What stands out on this face of the target? It is a phenylalanine sitting in a strand, a greasy aromatic patch in a neighborhood that is otherwise mostly charged and polar.

What is the target, and what is being fitted to it? The target is an Aurora kinase from Symbiodiniaceae, and the sequence shown may be just one of its domains. The binder is a nanobody, whose variable loops are called CDR1, CDR2 and CDR3. All structures and binding outcomes here are computed, and none has been measured in a laboratory. Residues are counted sequentially along each chain as shown, not by an antibody numbering scheme.

Target sequence: MDVGSTTVKEEQFVRLDVEQCYDEFLELIWRQGGSLGVPQILEEGDPRSGRGCARRVGLFIVERVVEAERGQFLEYTIEKPWPTSYNRARVSFQDVEGNTVITWTSNFTPFPCCGWLRFVVSWAFRQLLADLAEAAKEKTEPR
Starting nanobody sequence: DVQLVESGGGLVQPGGSLRLSCAASESVFNGGLMAWYRQGPGEQRELVAVISGGGVPQYADSVKGRFTISRDNAKNMVYLLMSNLRPEDTAVYYCNRIGYEPWGQGTQVTVSS

Predicted complex (target, then binder):
């Protein structure tokens, strides 16, 4: 699909089924930003899938969910700024014995002077997926 | 072509410790989710521990507090430190990337007095 772009891919094992993991991801990570900051929701989108949701991350990055299927995947693009409008990211949810392997893949073409962005994105995905895995432990552990 | 090699198994008394090692080829390891599984006699292979590319571990309830998974991304190695071993931990232990079809030979761990 994307040719000549930079790809970041991060995987996380989460002890929730795919529908629960999707719901937790959409609320805790997408809408609330986990531990990395609070995004500004510009357009709410579909309450269950997040389709059509637009959020601002940081000062100027706007991300929009362009396709989504609850429990399966969520795809989004960066609408702003211009050089990143050619990227696409996908968060997929795969069932593994009643739990979820969530895979977060982003394809983007940074400006030549900004090759370091892939490391920032990778770090951010890792932190957010860790937040999700930790939240899952709190929901599944008995008291 | 052998792309996963488990080692470090052996015979140990209850309460003892062992450290398992897994050498994986770069193509298998590649920053992905690595896991230890075990298979007892006549049983299905079961997940014991998982570690993310960033080093976040997760454990089966039966081994929490006793086993520690770790990884060395520079060497493409995964380890499982097993402490306070019990007879029910007796199994062949396998290392693999989550979702990878080929398996290594495994390493036998036997806990017996």
């Amino acid at each position: 699909m994307d040719v000549g772009s930079t790809t970041v891919k991060e995987e996380q094992f989460v002890r929730l089924d795919v529908e629960q993991c999707y719901d937790e991801f959409l609320e805790l990570i997408w809408r609330q930003g986990g531990s990395l900051g609070v995004p500004q929701i510009l357009e709410e989108g579909d309450p269950r899938s997040g389709r059509g949701c637009a959020r601002r991350v940081g000062l100027f990055i706007v991300e929009r969910v362009v396709e989504a299927e609850r429990g399966q995947f969520l795809e989004y693009t960066i609408e702003k700024p211009w050089p990143t409008s050619y990227n696409r990211a996908r968060v997929s949810f795969q069932d593994v014995e009643g739990n979820t392997v969530i895979t977060w893949t982003s394809n983007f073409t940074p400006f030549p002077c900004c090759g370091w962005l892939r490391f920032v994105v990778s770090w951010a995905f890792r932190q957010l997926l860790a937040d999700l895995a930790e939240a899952a432990k709190e929901k599944t552990e008995p008291r | 072509d052998v792309q996963l090699v488990e080692s470090g198994g052996g015979l140990v008394q209850p309460g003892g410790s062992l450290r398992l090692s897994c050498a994986a080829s770069e193509s298998v390891f590649n920053g992905g989710l690595m896991a230890w599984y075990r298979q007892g006699p006549g049983e299905q292979r079961e997940l014991v521990a998982v570690i993310s590319g960033g080093g976040v571990p997760q454990y089966a309830d039966s081994v929490k507090g006793r086993f520690t998974i770790s990884r060395d991304n520079a060497k493409n190695m995964v380890y499982l430190l097993m402490s306070n071993l019990r007879p029910e931990d007796t199994a062949v232990y396998y290392c693999n990337r989550i979702g990878y079809e080929p398996w290594g030979q495994g390493t036998q761990v036997t806990v017996s007095s």

How does the starting nanobody sit in the model? The aromatic residue is the target's Phe13, and the binder's Leu33, Leu47, Val50 and Gln58 all lie against it. Nearby, the binder's Arg97 forms a salt bridge with the target's Glu11, though it also sits close to the like-charged Lys9. The backbone of the binder's Tyr59 hydrogen-bonds to the target's Arg15. This design is the first baseline. Each step tries two swaps on the current baseline.

## Step 1: positions 32 and 58

What do two large aromatics do, with tyrosine in place of Gly32 in CDR1 and tryptophan in place of Gln58 in CDR2?

The pair is expected to be a much weaker binder, so the baseline stays. Gly32 only grazes the target's Glu11, while the side chain of Gln58 hydrogen-bonds to the backbone of Phe13 and rests against that residue. With both swaps the model finds no placement it trusts, so there are no new contacts to read. Added bulk may be the problem, but the two swaps can't be told apart.

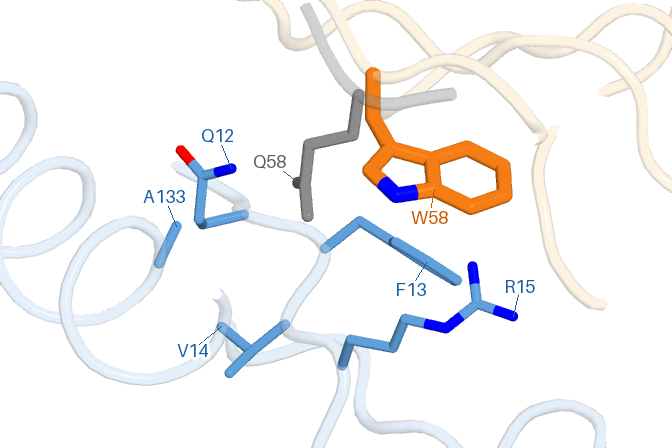
Tryptophan in place of the binder's Gln58 (old side chain gray, new one orange), near the target's Phe13 and Arg15 (blue). In every panel, a dashed line is a polar contact in that particular model; only those that persist from model to model count as bonds in the text.

## Step 2: positions 53 and 58

How does CDR2 respond to serine in place of Gly53 and aspartate in place of Gln58?

The result is computed to be neither favorable nor unfavorable, and the baseline is kept. Ser53 gains a hydrogen bond to the target's Glu10. Asp58 gives up the bond to the Phe13 backbone but forms a salt bridge with Arg15, its negative charge meeting a positive one. Val56 and Pro57 also pick up contacts, with Gln12, Ala130 and Lys137. The gains and the loss may roughly cancel.

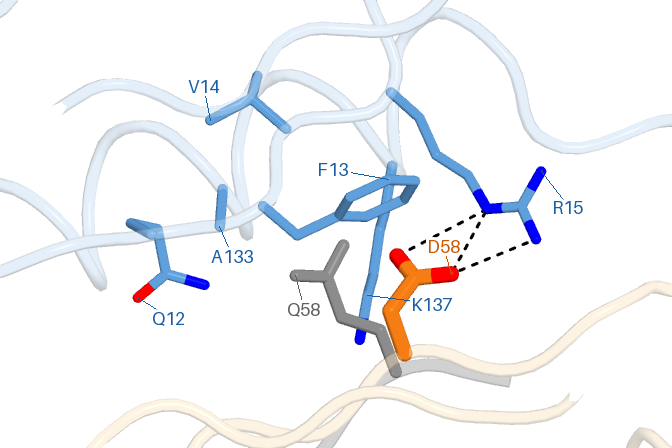
Aspartate in place of the binder's Gln58, near the target's Phe13 and Arg15.

## Step 3: positions 54 and 59

What if leucine goes in place of both Gly54 and Tyr59 in CDR2?

This is computed to be strongly unfavorable, and neither swap is kept. In the baseline Gly54 makes only slight contact with the target's Arg126, and Tyr59 reaches Arg15 through its backbone. The new pair leaves the model without a dependable placement, so the contacts can't say which leucine does the harm.

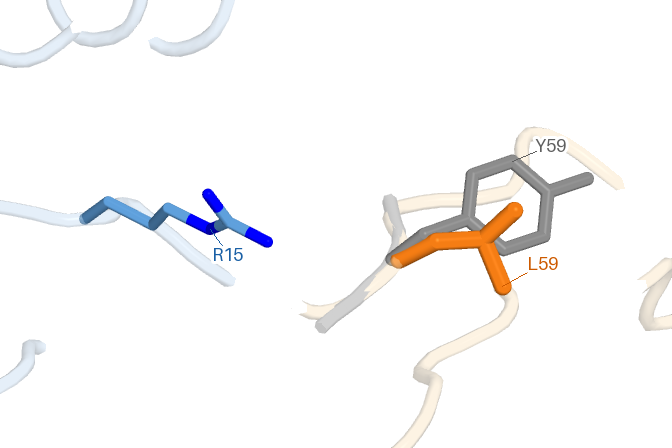
Leucine in place of the binder's Tyr59, near the target's Arg15.

## Step 4: positions 50 and 54

Can CDR2 take leucine in place of Val50 along with aspartate in place of Gly54?

A much weaker binder is expected, and the baseline stands. Val50 rests against Phe13, and leucine is just as greasy, only larger. Aspartate brings a negative charge to a spot near both Arg126 and Glu10 of the target, one attractive and one repulsive. The modelled pose is too uncertain to show which swap matters.

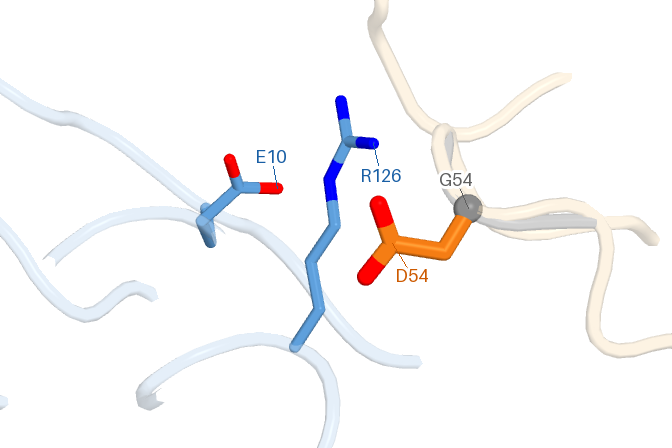
Aspartate in place of the binder's Gly54, laid onto the earlier design's pose, near the target's Glu10 and Arg126.

## Step 5: positions 32 and 53

What follows from proline in place of Gly32 in CDR1 and alanine in place of Gly53 in CDR2?

The design is expected to be a far weaker binder, and both swaps are dropped. The two glycines make only light contact, with Glu11 and Arg126 of the target respectively, so little direct contact was at stake. With no reliable pose for the new design, the size of the drop goes unexplained.

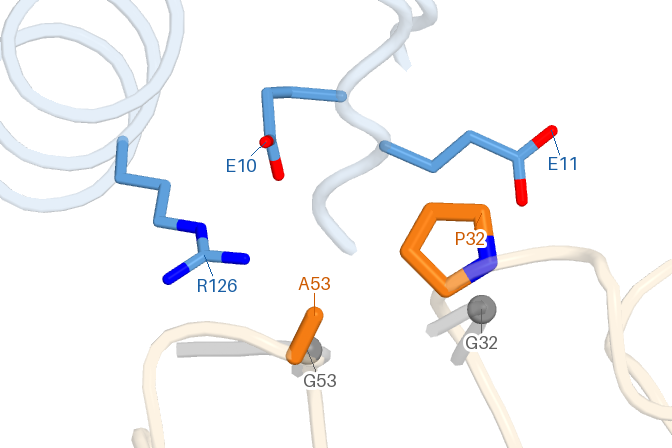
Proline in place of the binder's Gly32 and alanine in place of Gly53, near the target's Glu10, Glu11 and Arg126.

## Step 6: positions 33 and 52

How do lysine in place of Leu33 in CDR1 and glutamine in place of Ser52 in CDR2 fare?

Together they are computed to be highly unfavorable, leaving the baseline as it was. Leu33 lies against Glu11, Gln12, Phe13 and Val101 of the target, and its backbone bonds to Glu11. Ser52 only brushes Glu11 and Gln12. No trustworthy pose emerges for the pair. A likely reason is that lysine puts a charge where a greasy side chain met Phe13 and Val101, though glutamine may share the blame.

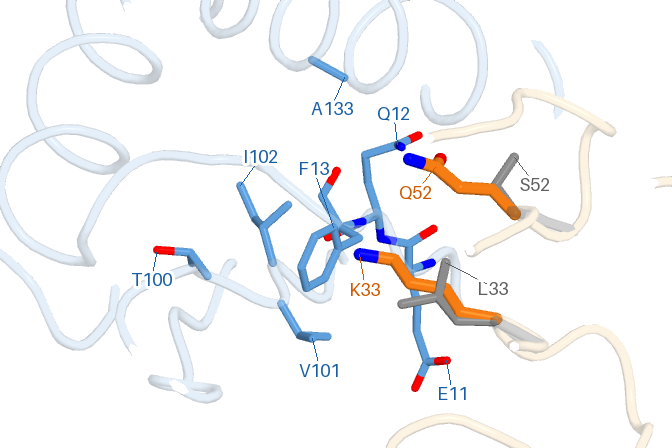
Lysine in place of the binder's Leu33 and glutamine in place of Ser52, laid onto the earlier design's pose, near the target's Glu11, Phe13 and Val101.

## Step 7: positions 54 and 58

What changes with tyrosine in place of Gly54 and glycine in place of Gln58, both in CDR2?

The prediction is a much weaker binder, and the baseline is unchanged. Glycine has no side chain, so it can't make the bond that Gln58 makes to the Phe13 backbone. At the other position, a large aromatic replaces the smallest residue. Either could contribute, but the model settles on no clear arrangement.

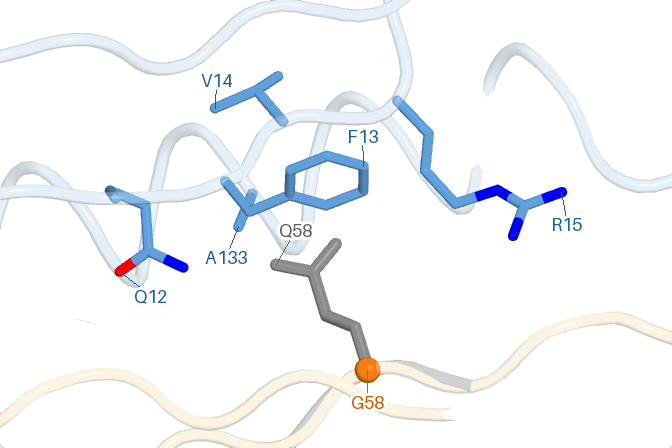
Glycine in place of the binder's Gln58, laid onto the earlier design's pose, near the target's Phe13 and Arg15.

## Step 8: positions 32 and 58

Where does threonine in place of Gly32 lead, combined with aspartate in place of Gln58?

The pair is expected to be a stronger binder, and both swaps enter the new baseline. Thr32 in CDR1 now rests against the target's Glu11. Asp58 in CDR2 trades the bond to the Phe13 backbone for a salt bridge with Arg15 while still touching Phe13, and Val56 settles against Ala130. The opposite charges of Asp58 and Arg15 probably help, but the step doesn't separate the two swaps.

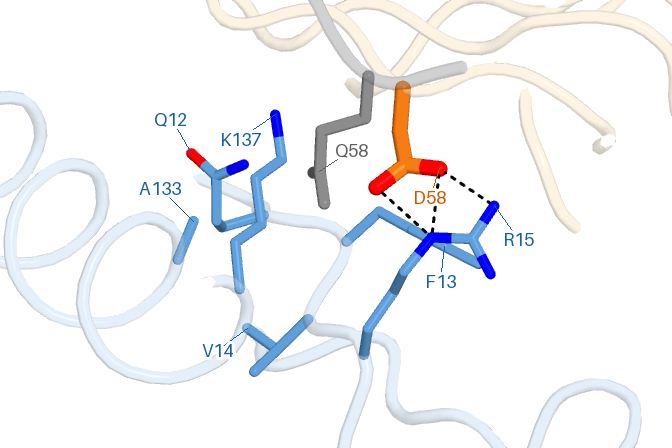
Aspartate in place of the binder's Gln58, near the target's Phe13, Arg15 and Lys137.

## Step 9: positions 58 and 59

What does CDR2 make of tyrosine in place of Asp58 and glutamate in place of Tyr59?

It is computed to be unfavorable, so the baseline remains. Tyr58 still lies against Phe13 and Arg15 but has no charge to hold the salt bridge. Glu59 has no steady contact, and the backbone bond to Arg15 is gone. The binder's Asp61 forms its own salt bridge with Arg15, which apparently doesn't make up for these losses.

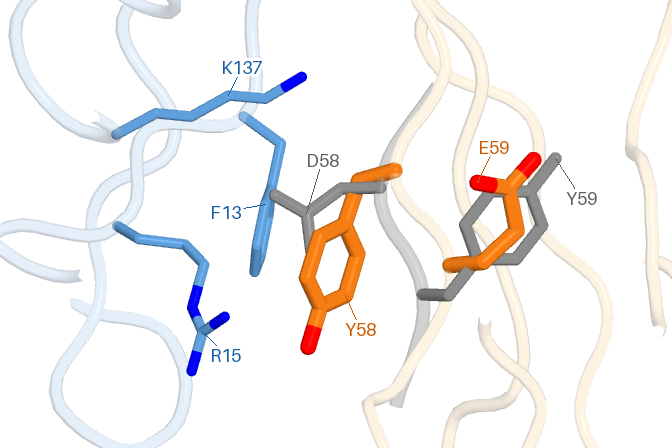
Tyrosine in place of the binder's Asp58 and glutamate in place of Tyr59, near the target's Phe13 and Arg15.

## Step 10: positions 52 and 54

Does the interface hold with asparagine in place of Ser52 and glutamate in place of Gly54?

A much weaker binder is expected, and neither swap is carried forward. Glu54 does gain a salt bridge with the target's Arg126, yet the whole pose shifts. Leu33 loses its backbone bond to Glu11 and Val56 leaves Ala130, while the backbone of Leu47 finds the target's Glu97. The new charge pair seems not to repay that rearrangement.

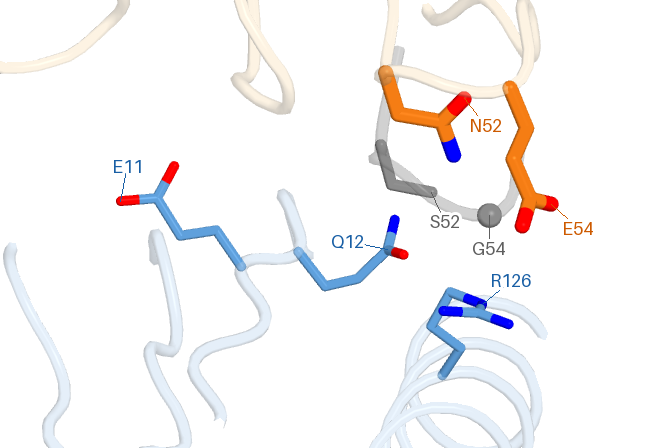
Asparagine in place of the binder's Ser52 and glutamate in place of Gly54, near the target's Glu11, Gln12 and Arg126.

## Step 11: positions 56 and 58

How much do two conservative CDR2 swaps matter, isoleucine in place of Val56 and asparagine in place of Asp58?

The new version is expected to be a weaker binder, and the baseline holds. Ile56 keeps the same neighbors as valine, Gln12 and Ala130. Asn58 bonds to the Phe13 backbone but, being uncharged, loses the salt bridge with Arg15. That loss is the likelier cause, even though Asp61 again pairs with Arg15.

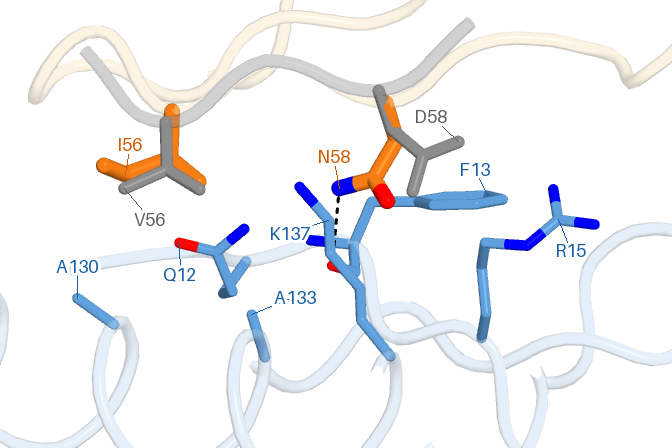
Asparagine in place of the binder's Asp58 and isoleucine in place of Val56, near the target's Phe13, Arg15 and Ala130.

## Step 12: positions 31 and 54

What do histidine in place of Gly31 in CDR1 and glutamine in place of Gly54 in CDR2 bring?

They are computed to be strongly unfavorable, and the baseline stays. Gly31 shares a backbone-to-backbone hydrogen bond with the target's Glu11, and His31 has only glancing contacts instead. Gln54 bonds to the backbone of Arg126, as does the backbone of Asn30 to Arg126 itself. Losing the Glu11 bond may outweigh both gains.

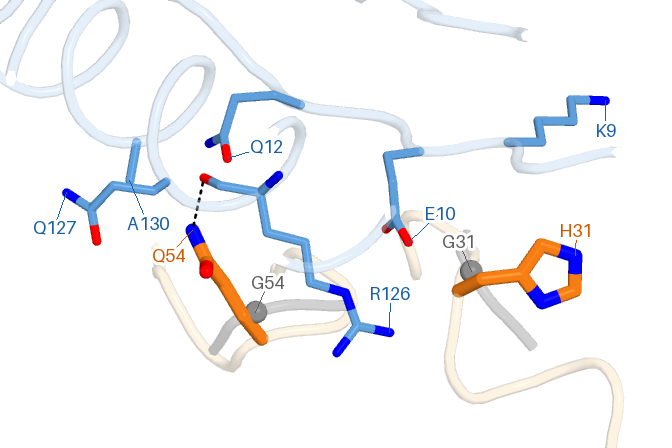
Histidine in place of the binder's Gly31 and glutamine in place of Gly54, near the target's Lys9, Glu10 and Arg126.

## Step 13: positions 53 and 54

And serine in place of Gly53 beside glutamate in place of Gly54?

This version is expected to be a far weaker binder, so both swaps are set aside. Ser53 only skims the target's Glu10. Glu54 forms a salt bridge with Arg126 but also sits near Glu10, whose like charge should repel it. Val56 loses Ala130 as well. The repulsion may offset the new attraction, though the pair isn't separated.

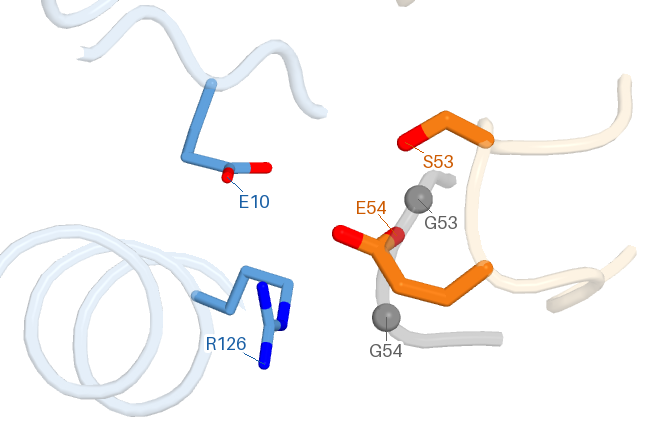
Glutamate in place of the binder's Gly54 and serine in place of Gly53, near the target's Glu10 and Arg126.

## Step 14: positions 31 and 53

What happens with two acids, glutamate in place of Gly31 and aspartate in place of Gly53?

The design is computed to be unfavorable, and the baseline is retained. Glu31 loses the backbone bond to Glu11 and merely grazes that residue. Asp53 pairs with Arg126 but lies close to the like-charged Glu10. Val56 drops its contact with Ala130, while Asp61 gains Arg15. Extra negative charge beside Glu10 and Glu11 is a plausible cause.

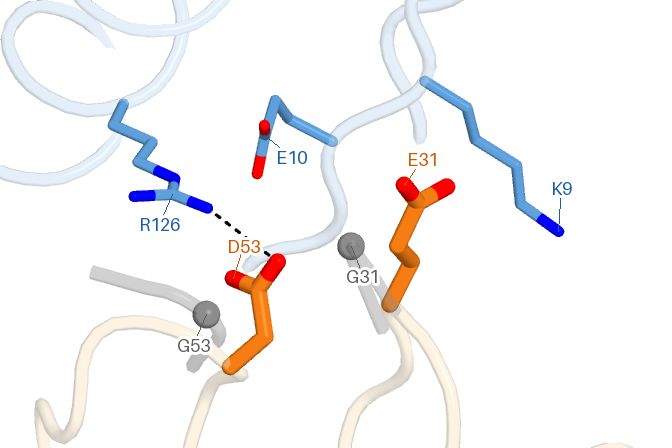
Glutamate in place of the binder's Gly31 and aspartate in place of Gly53, near the target's Lys9, Glu10 and Arg126.

## Step 15: positions 31 and 59

How does aspartate in place of Gly31 work with tryptophan in place of Tyr59?

A much weaker binder is expected, and the baseline doesn't change. Asp31 swaps the backbone bond to Glu11 for a salt bridge with Arg126. Trp59 keeps its backbone bond to Arg15, and Ile98 in CDR3 gains contact with the target's Val96, but Val56 loses Ala130. The lost Glu11 bond may matter, yet the contacts don't fully account for so large a drop.

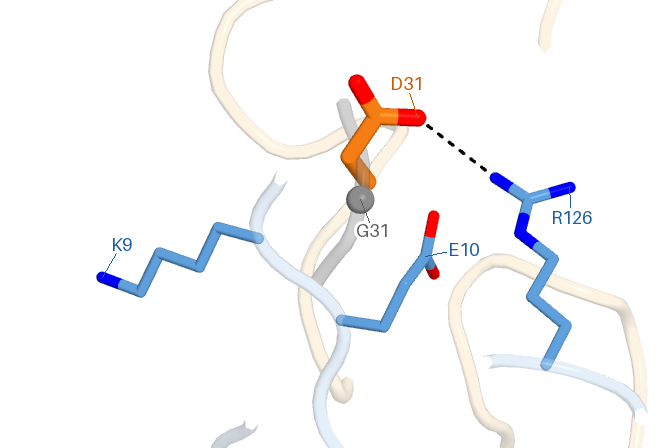
Aspartate in place of the binder's Gly31, near the target's Lys9, Glu10 and Arg126.

## Step 16: positions 53 and 57

What does a pair of serines do in CDR2, in place of Gly53 and Pro57?

The pair is expected to be a stronger binder, and both serines join the baseline. Ser53 makes only light contact with Glu10 and Arg126. At Ser57 the backbone now hydrogen-bonds to the target's Lys137, which Pro57 only grazed. That bond may contribute, but credit belongs to the pair.

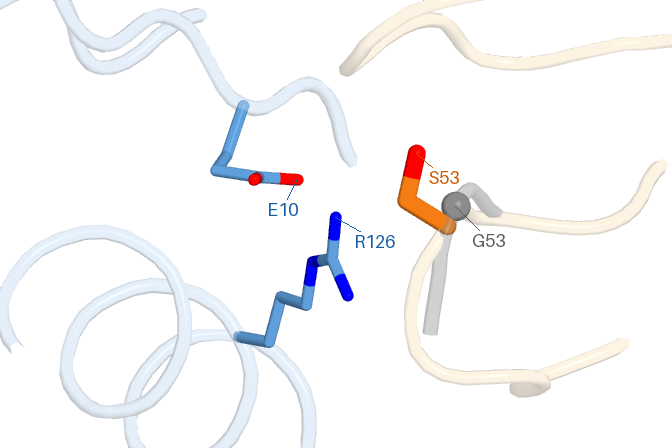
Serine in place of the binder's Gly53, near the target's Glu10 and Arg126.

## Step 17: positions 33 and 50

What if the greasy residues are resized, with valine in place of Leu33 and leucine in place of Val50?

The change is computed to be favorable, and both swaps are kept. Val33 holds its backbone bond to Glu11 but gives up Phe13 and Val101, while Leu50 stays against Phe13. Ser52 now bonds to the Phe13 backbone. On the other side, Ser57 loses Lys137, and Tyr59 loses its backbone bond to Arg15. The improvement may come from a better share of bulk around Phe13, though this is uncertain.

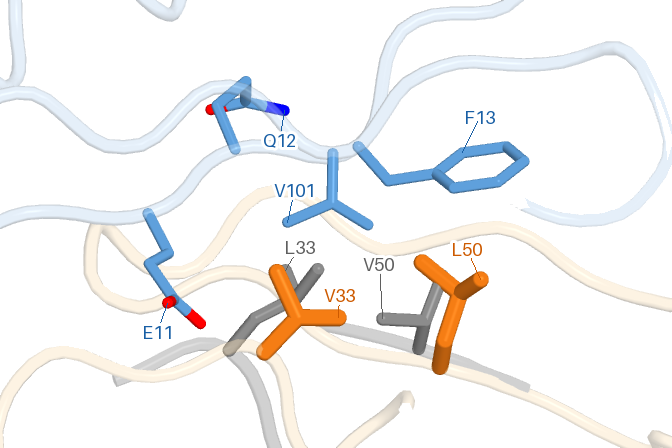
Valine in place of the binder's Leu33 and leucine in place of Val50, near the target's Glu11, Phe13 and Val101.

## The final design

Which design comes out best? It is the last baseline, carrying Thr32, Val33, Leu50, Ser53, Ser57 and Asp58, and it is expected to be a much stronger binder than the starting nanobody.

Final nanobody sequence: DVQLVESGGGLVQPGGSLRLSCAASESVFNGTVMAWYRQGPGEQRELVALISSGGVSDYADSVKGRFTISRDNAKNMVYLLMSNLRPEDTAVYYCNRIGYEPWGQGTQVTVSS

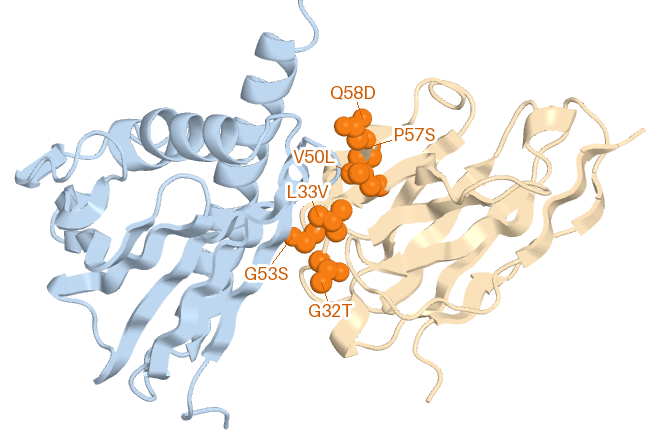
The whole final complex, with the target pale blue, the binder pale orange, and the side chains that differ from the start shown as orange spheres.

## What this target wants

Which positions carry the interface, and what do they need? The predictions favor a greasy, uncharged side chain at 50 to meet Phe13, and a modest greasy one at 33, whose backbone also reaches Glu11. They favor aspartate at 58, facing Arg15: tryptophan, glycine, tyrosine and asparagine all appear in weaker designs, though always with a second swap. Threonine at 32 and serine at 53 suit the polar strand around Glu10 and Glu11, but serine at 53 helps only in some combinations. Ser52 is best left alone on present evidence, and so is Arg97, which was never varied and pairs with Glu11.

What should be avoided? Side chains at Gly31 are a poor bet, since all three tried lose the backbone bond to Glu11. Gly54 looks just as restrictive: greasy, aromatic, polar and acidic replacements all come out much weaker, even when they gain contact with Arg126, although none was tested alone. The broader lesson is that a new salt bridge is predicted to help only if the contacts around Glu11 and Phe13 survive it.